The target is an ABC transporter ATPase.

Target sequence: MFVDYTDISDDAKVWIYPSSRKFYNTEIEELENKIKSFIDSWQKEDENFKASYQFLHNRFIVLVVECSETPISNTAIDASVSFILKLQETYKVDLLDKMNVCFKQGKFVQYKELKDFKKLLKNKALTGKSIIFDNLINNNYDFKNFWEMPIEDSWYSRFL

Starting minibinder: SSEDEEDEIAIAATLLIQIVVKLHPDDISKDIIRKEAKNYKDDVSLDDVRDILIWQIEFVKRQSEERGGKEAKLEALNRMLEVLNQ

The two are predicted to dock like this:
């Protein structure tokens, strides 16, 4: 069942999909309608869960699922991956590359390969105080509180 | 370069550790770890995973108690380490 994100508990499962490019302003309404439509059809399976989404920085698609008695099924997870694959085809973006690094430079949200991230650290364009996104976060409490964090407080601190 | 290769291995190992520690303890095995590693990088060894896992255990030990779940995180990481040391 689609619900407002504010109705989702802290225990909810989260999947964060960073896009290889920012979505254009002309794409955003259509994108959000596709996400809402997916969530509406997602709940018609034999599962009873609440679901919502966030779309942030014109780049991150976040799916959020609150289960009551049983965990989300593998069939439901596979359906969400199929949906993400369709978005990749529709918008010509990568949403599933887990090896790329997302961070802020001033107000700009960047998406870079590890080698380019390391170069920015070496030339001091990024520091331990720079903000990075932990896209491996998987629960709503951590998403609310620790998704954006200084590099020095994150796992990425090993590259300092 | 070999430094870049090591850093890619470290990232890949970190990603797979986050997936594997969520499995039921009885489902964690060396074969599952090898299989999961291939989703990120073909040449990640079990020794690489062990090295990163040890680093991650020390990292979690240093985290503030305010982050919550520290004991549970350490328990899950140590269970995976036990499998790797068998």
């Amino acid at each position: 069942m689609f619900v407002d994100y504010t109705d989702i508990s802290d225990d909810a499962k989260v999947w964060i999909y960073p896009s290889s490019r920012k979505f254009y302003n002309t794409e955003i309404e259509e994108l959000e309608n596709k996400i809402k439509s997916f969530i509406d059809s997602w709940q018609k399976e034999d599962e009873n869960f609440k679901a919502s989404y966030q779309f942030l920085h014109n780049r991150f698609i976040v799916l959020v699922v609150e289960c009551s008695e049983t965990p989300i099924s593998n069939t439901a997870i596979d359906a969400s991956v199929s949906f993400i694959l369709k978005l990749q085809e529709t918008y010509k973006v990568d949403l599933l590359d887990k090896m790329n690094v997302c961070f802020k430079q001033g107000k700009f949200v960047q998406y870079k390969e590890l080698k380019d991230f390391k170069k920015l650290l070496k030339n001091k364009a990024l520091t331990g105080k720079s903000i990075i996104f932990d896209n491996l976060i998987n629960n709503n409490y951590d998403f609310k509180n620790f998704w954006e964090m200084p590099i020095e407080d994150s796992w990425y601190s090993r590259f300092l | 370069s070999s430094e870049d290769e090591e850093d890619e291995i470290a990232i890949a190992a970190t990603l797979l550790i986050q997936i594997v520690v969520k499995l039921h303890p009885d489902d964690i095995s060396k074969d599952i770890i090898r299989k999961e590693a291939k989703n990120y990088k073909d040449d990640v060894s079990l020794d690489d995973v062990r090295d990163i896992l040890i680093w991650q255990i020390e990292f979690v030990k240093r985290q503030s108690e305010e982050r919550g779940g520290k004991e549970a995180k350490l328990e899950a990481l140590n269970r995976m380490l036990e499998v790797l040391n068998q």

All structures and effects on binding described here are computed estimates, and none has been measured.

The first mutant changes Q to H at position 18, where the binder's first helix rests against target L136. With this substitution, the binder is predicted to hold the target more firmly, and the mutant becomes the template for further changes. Histidine keeps the packing and hydrogen-bonds to the L136 backbone, while binder K22 gains contacts with target V14 and W15. These additions probably explain the gain.

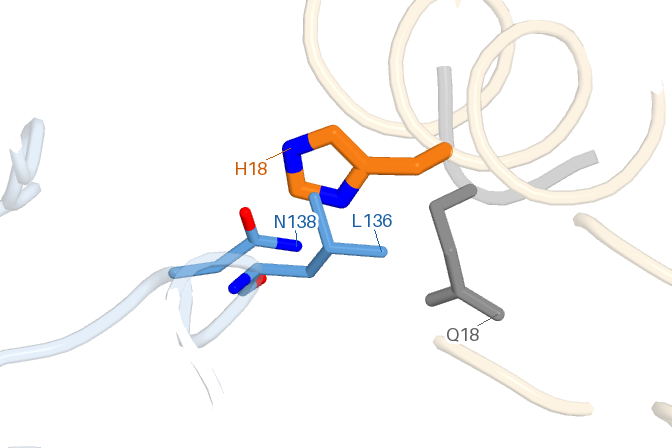
Q to H at position 18 near target L136 and N138, with the old side chain gray, the new orange and target residues blue. Only one of the repeated predictions is pictured each time, with dashes for its possible hydrogen bonds; some don't hold up in repeat predictions, and the text doesn't count them.

Binder H18 now both touches and hydrogen-bonds to target L136. With H to V at position 18, predicted binding weakens, so histidine stays. Valine retains the packing, but its side chain cannot hydrogen-bond, a likely cause of the loss.

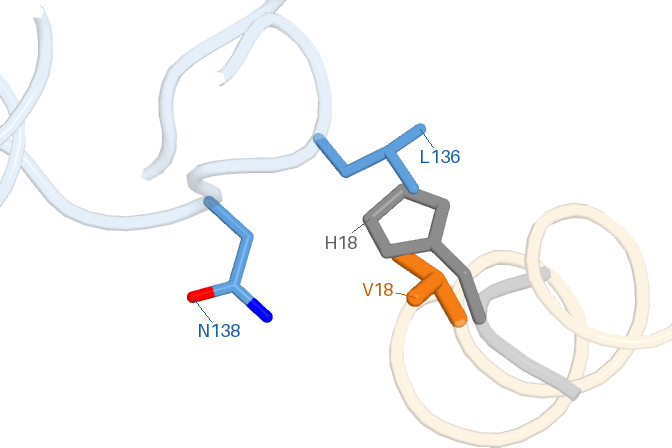
H to V at position 18, beside target L136 and N138.

Another mutant replaces the same histidine against target L136, changing H to I at position 18. Think of this as a large downgrade to predicted binding. Isoleucine touches target W155 as well as L136, yet extra hydrocarbon apparently cannot stand in for a polar side chain here.

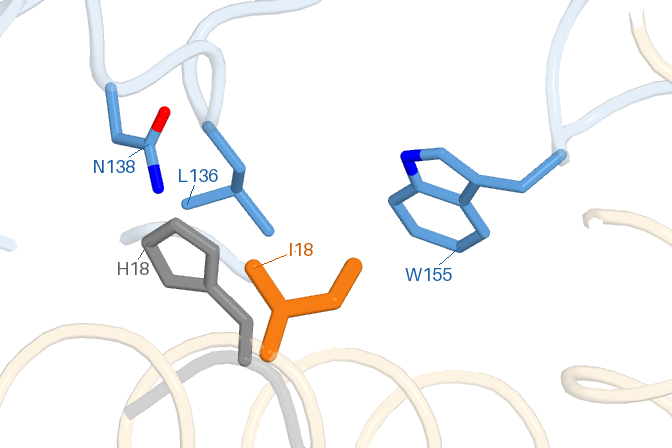
H to I at position 18, with target L136, N138 and W155.

Binder I11 lies among the hydrophobic target residues M99, L114, W155 and F159. Introducing I to L at position 11 increases predicted affinity, and leucine joins the template. It gives up F159 but keeps the others, while binder E3 replaces D4 in pairing with target K118 and also reaches K122. Leucine's different branching may let the helix settle more comfortably.

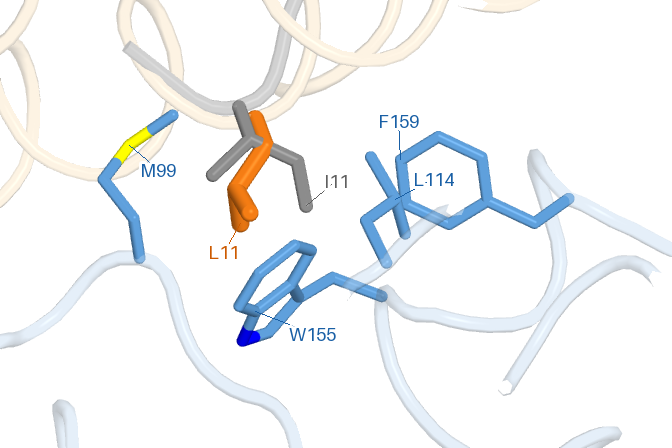
I to L at position 11, among target M99, L114, W155 and F159.

In a binder loop, R67 leans on target F146. With R to D at position 67, the binder is expected to hold the target less firmly. Aspartate still meets F146, but its negative charge may be unwelcome near target D142 and D153.

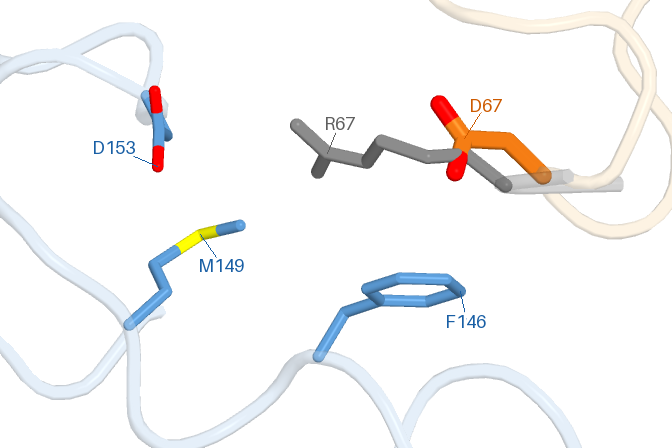
R to D at position 67, with target F146, M149 and D153.

I52, in the binder's third helix, only grazes target R158. With I to Y at position 52, computed binding weakens. Tyrosine makes fuller contact with R158, but salt bridges rearrange at the start of the first helix, suggesting that the bulky ring shifts how the binder sits.

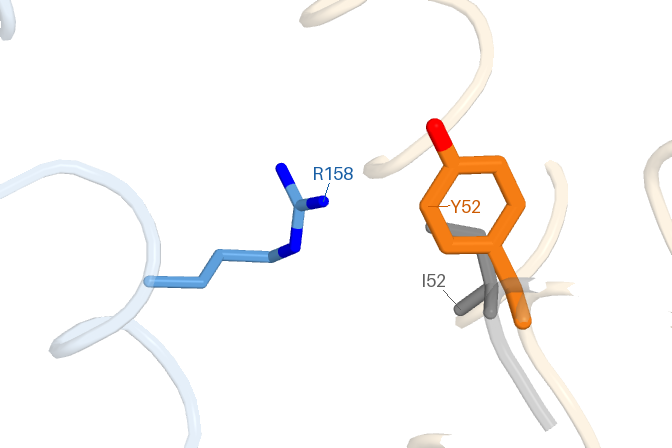
I to Y at position 52, beside target R158.

Binder loop residue D42 has no lasting contact with the target. Think of D to L at position 42 as an upgrade to predicted binding, and one that is carried forward. Leucine reaches target M99, plausibly extending the hydrophobic patch around binder L11. Elsewhere, binder T14 meets target L136, and the H18 backbone hydrogen-bonds to target N138.

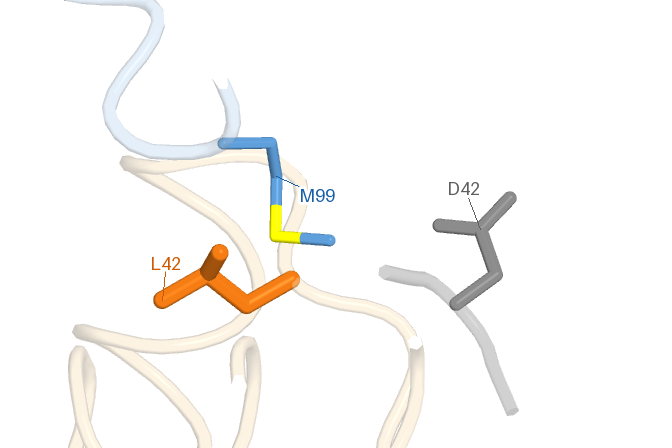
D to L at position 42 near target M99, with the old binder overlaid on the new pose.

N39, in the binder's second helix, likewise lacks a regular partner. Introducing N to R at position 39 decreases modelled affinity. Arginine forms a salt bridge with target D78, but binder H18 loses its hydrogen bonds, so the new pairing may come at the expense of fit elsewhere.

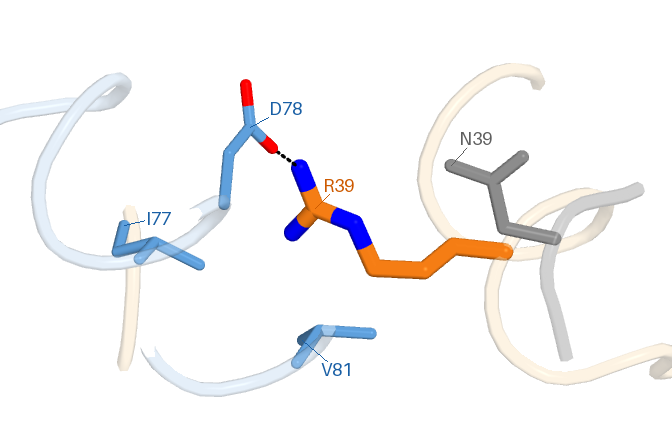
N to R at position 39, with target I77, D78 and V81.

The backbone of binder E66 hydrogen-bonds to target Y141, and K73 in the fourth helix pairs with target D142. With E to H at position 66 and K to I at position 73, the binder is predicted to grip less firmly. The backbone bond survives, but the salt bridge disappears, as do binder H18's hydrogen bonds. Losing the lysine is a plausible cause, though neither substitution is tested alone.

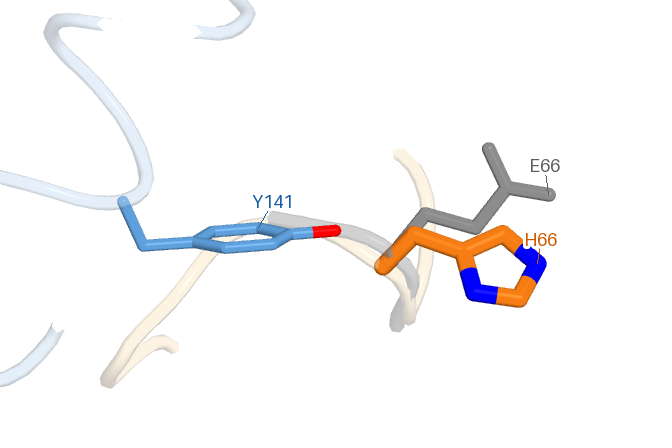
E to H at position 66, beside target Y141.

Near the binder's N terminus, E3 now just brushes target K118. With E to Y at position 3, predicted binding weakens sharply. Tyrosine makes equally little contact, and although binder H18 again loses its hydrogen bonds, nothing local explains so large an effect.

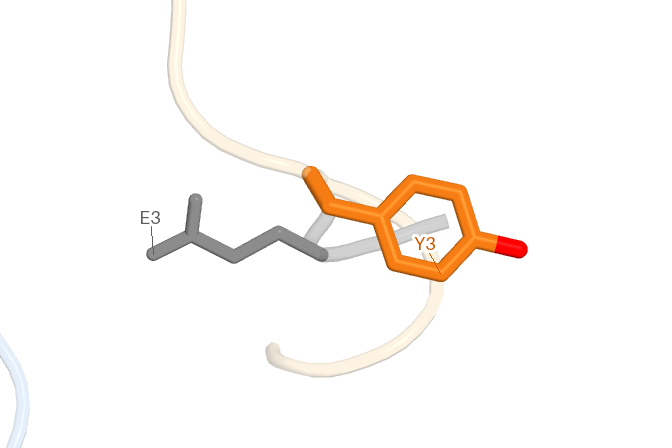
E to Y at position 3, with no target residue near enough to draw.

In the current template, R67 touches target F146 and pairs with target D142, to which the binder's G68 backbone also bonds. Think of R to E at position 67 with G to P at position 68 as a large downgrade to computed binding. Glutamate keeps F146 but puts a like charge beside D142, and proline, lacking an amide hydrogen, trades the backbone bond for contact with target Y141. Either change could be responsible.

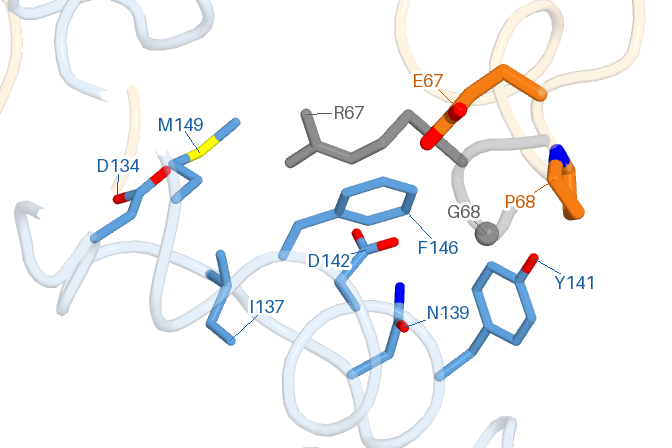
R to E at position 67 and G to P at position 68, with target residues including Y141, D142 and F146.

Along the first helix, T14 touches target L136 and W155, while L23 touches target N74 and I77. Introducing T to L at position 14 and L to W at position 23 greatly decreases predicted affinity. Both larger residues keep these partners, but binder H18 loses its hydrogen bonds and its contact with target N138, which hints at crowding.

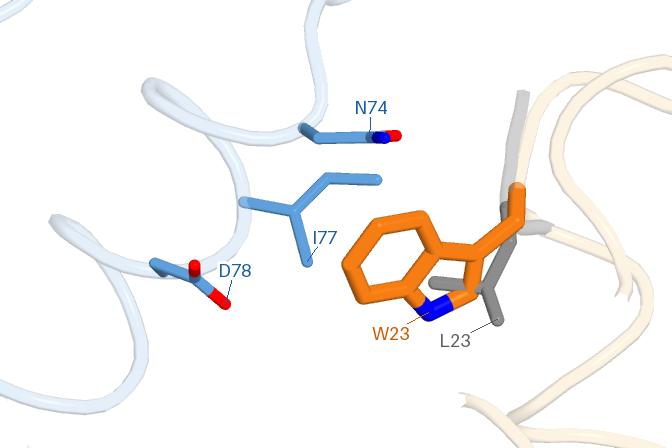
L to W at position 23, with target N74, I77 and D78.

Binder L15 lies against target K98, M99 and L136, and binder L23 against target N74 and I77. With L to A at position 15 and L to D at position 23, the binder is expected to hold the target more firmly, and both enter the template. Alanine retains K98 and L136, while aspartate retains I77 and hydrogen-bonds to target W15. Binder I19 also reaches K98. A closer fit and the new bond may outweigh the loss of binder H18's hydrogen bonds, but the credit belongs to the pair.

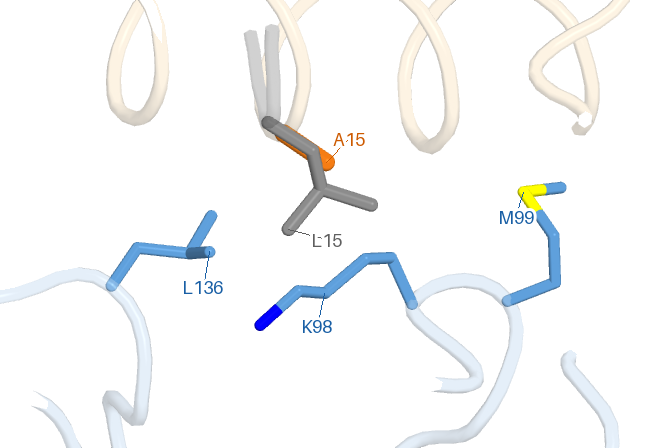
L to A at position 15, with target K98, M99 and L136.

Binder E3 and loop residue D27 make only glancing contact with target K118 and N74, respectively. With E to P at position 3 and D to S at position 27, predicted binding holds roughly steady, and the template stays. Proline still skims K118 and serine has no stable partner, so little seems to be gained or lost.

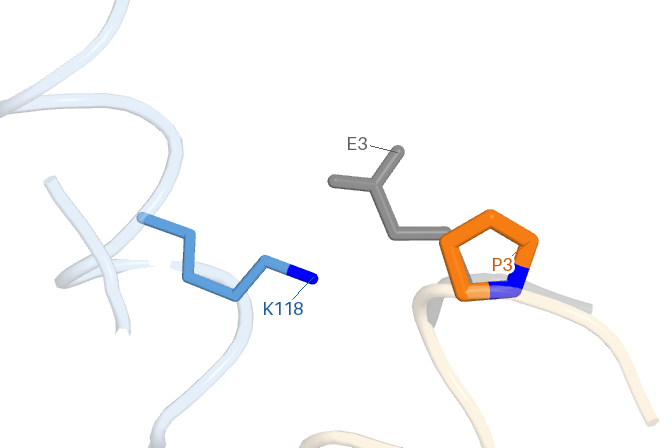
E to P at position 3, near target K118.

Binder R67 now rests on target F146 without a salt bridge. Think of R to V at position 67 as about neutral for modelled binding, so it is not adopted. Valine preserves the contact, suggesting that this position can do without a positive charge even though it tolerates a negative one poorly.

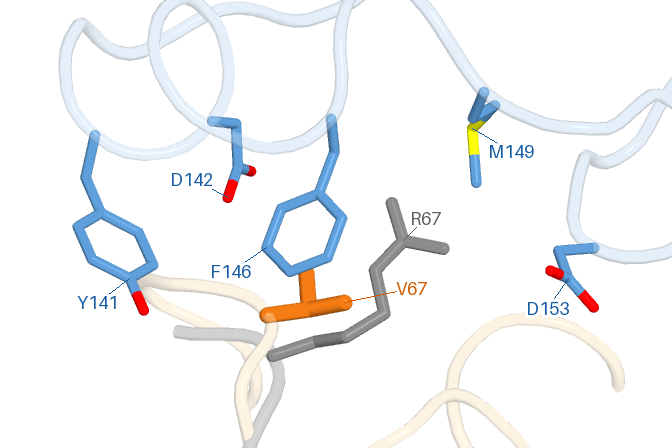
R to V at position 67, with target residues including D142 and F146.

Binder D4 pairs with target K118, while binder K22 hydrogen-bonds to target K13, V14 and I137 and touches W15 and N138. Introducing D to E at position 4 and K to R at position 22 leaves predicted affinity essentially unchanged, and neither is kept. Glutamate loses the salt bridge, and arginine loses the V14 and I137 bonds while nearing positively charged target K98. New salt bridges from binder E3 to target K118 and K122 may compensate.

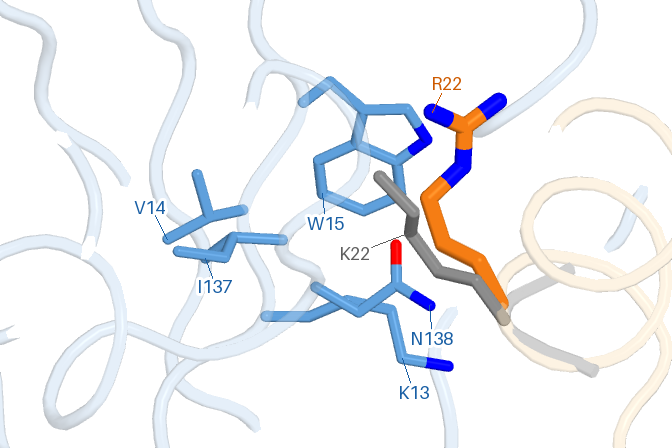
K to R at position 22, with target K13, V14, W15, I137 and N138.

Binder D7 forms a salt bridge with target K118 and lies against target F159. With D to R at position 7, the binder is predicted to hold about as firmly, and the template keeps aspartate. Arginine touches both residues despite sharing the lysine's charge. New bonds from binder R67 and G68 to the target around D142 may offset the repulsion.

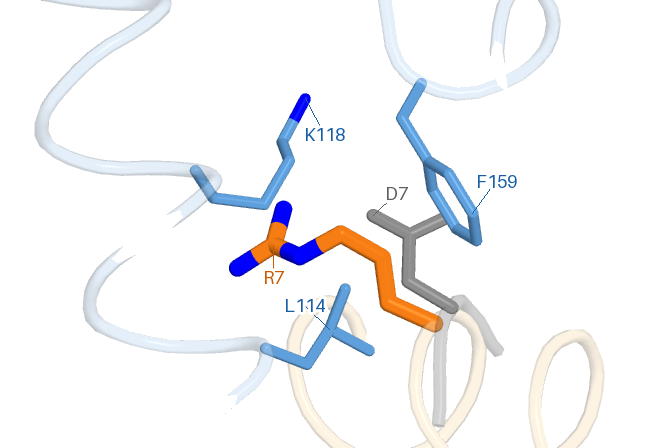
D to R at position 7, with target L114, K118 and F159.

W55, in the binder's third helix, nestles against target W155 and R158. With W to Q at position 55, computed binding stays about level, and the template is retained. Glutamine exchanges that packing for a hydrogen bond to R158, perhaps a trade of similar value.

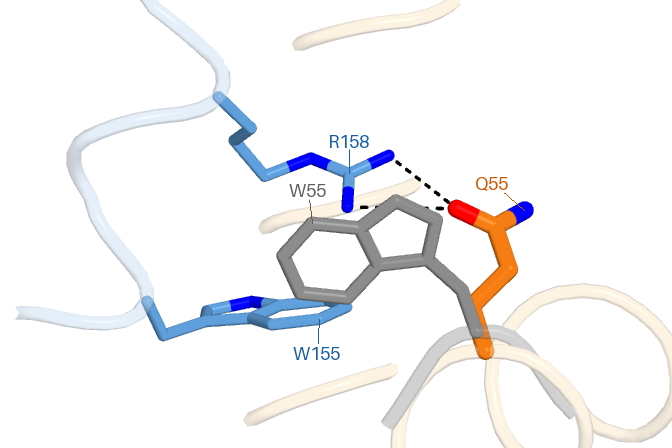
W to Q at position 55, beside target W155 and R158.

The best design of the series carries L11, A15, H18, D23 and L42, and is predicted to bind far better than the starting minibinder, with a confidently modelled interface.

Final sequence: SSEDEEDEIALAATALIHIVVKDHPDDISKDIIRKEAKNYKLDVSLDDVRDILIWQIEFVKRQSEERGGKEAKLEALNRMLEVLNQ

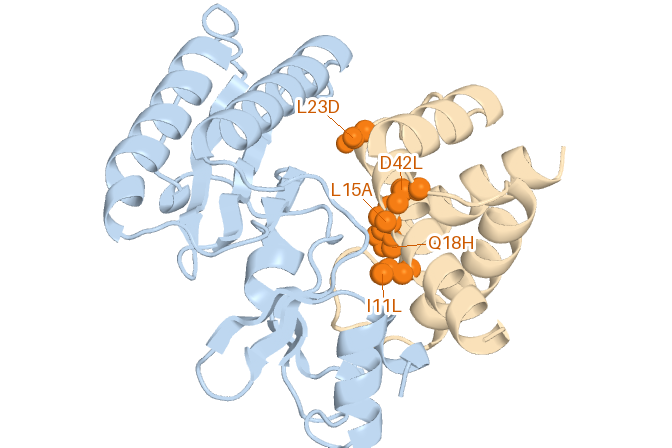
The final complex, with the target pale blue, the binder pale orange and side chains that differ from the start as orange spheres.

The predictions favor a binder whose first helix carries most of the interface. Leucine suits position 11, against target M99, L114 and W155, and a leucine at loop position 42 adds cover over M99. Position 18 favors histidine over glutamine, valine or isoleucine, although its hydrogen bond is absent from the final model. A small residue at 15 together with aspartate at 23 suits the surface around target K98 and W15, where binder K22 also bonds to the target backbone.

Around this center, binder W55 and F59 cover target W155, and D4, D7 and K73 supply salt bridges, though positions 4, 7, 22 and 55 each accept an alternative. The predictions disfavor an acid at 67, combined substitutions that remove bonds to target D142, enlarging 14 and 23 together, tyrosine at 3 or 52, and arginine at 39. An added contact appears to help only when the rest of the interface can accommodate it.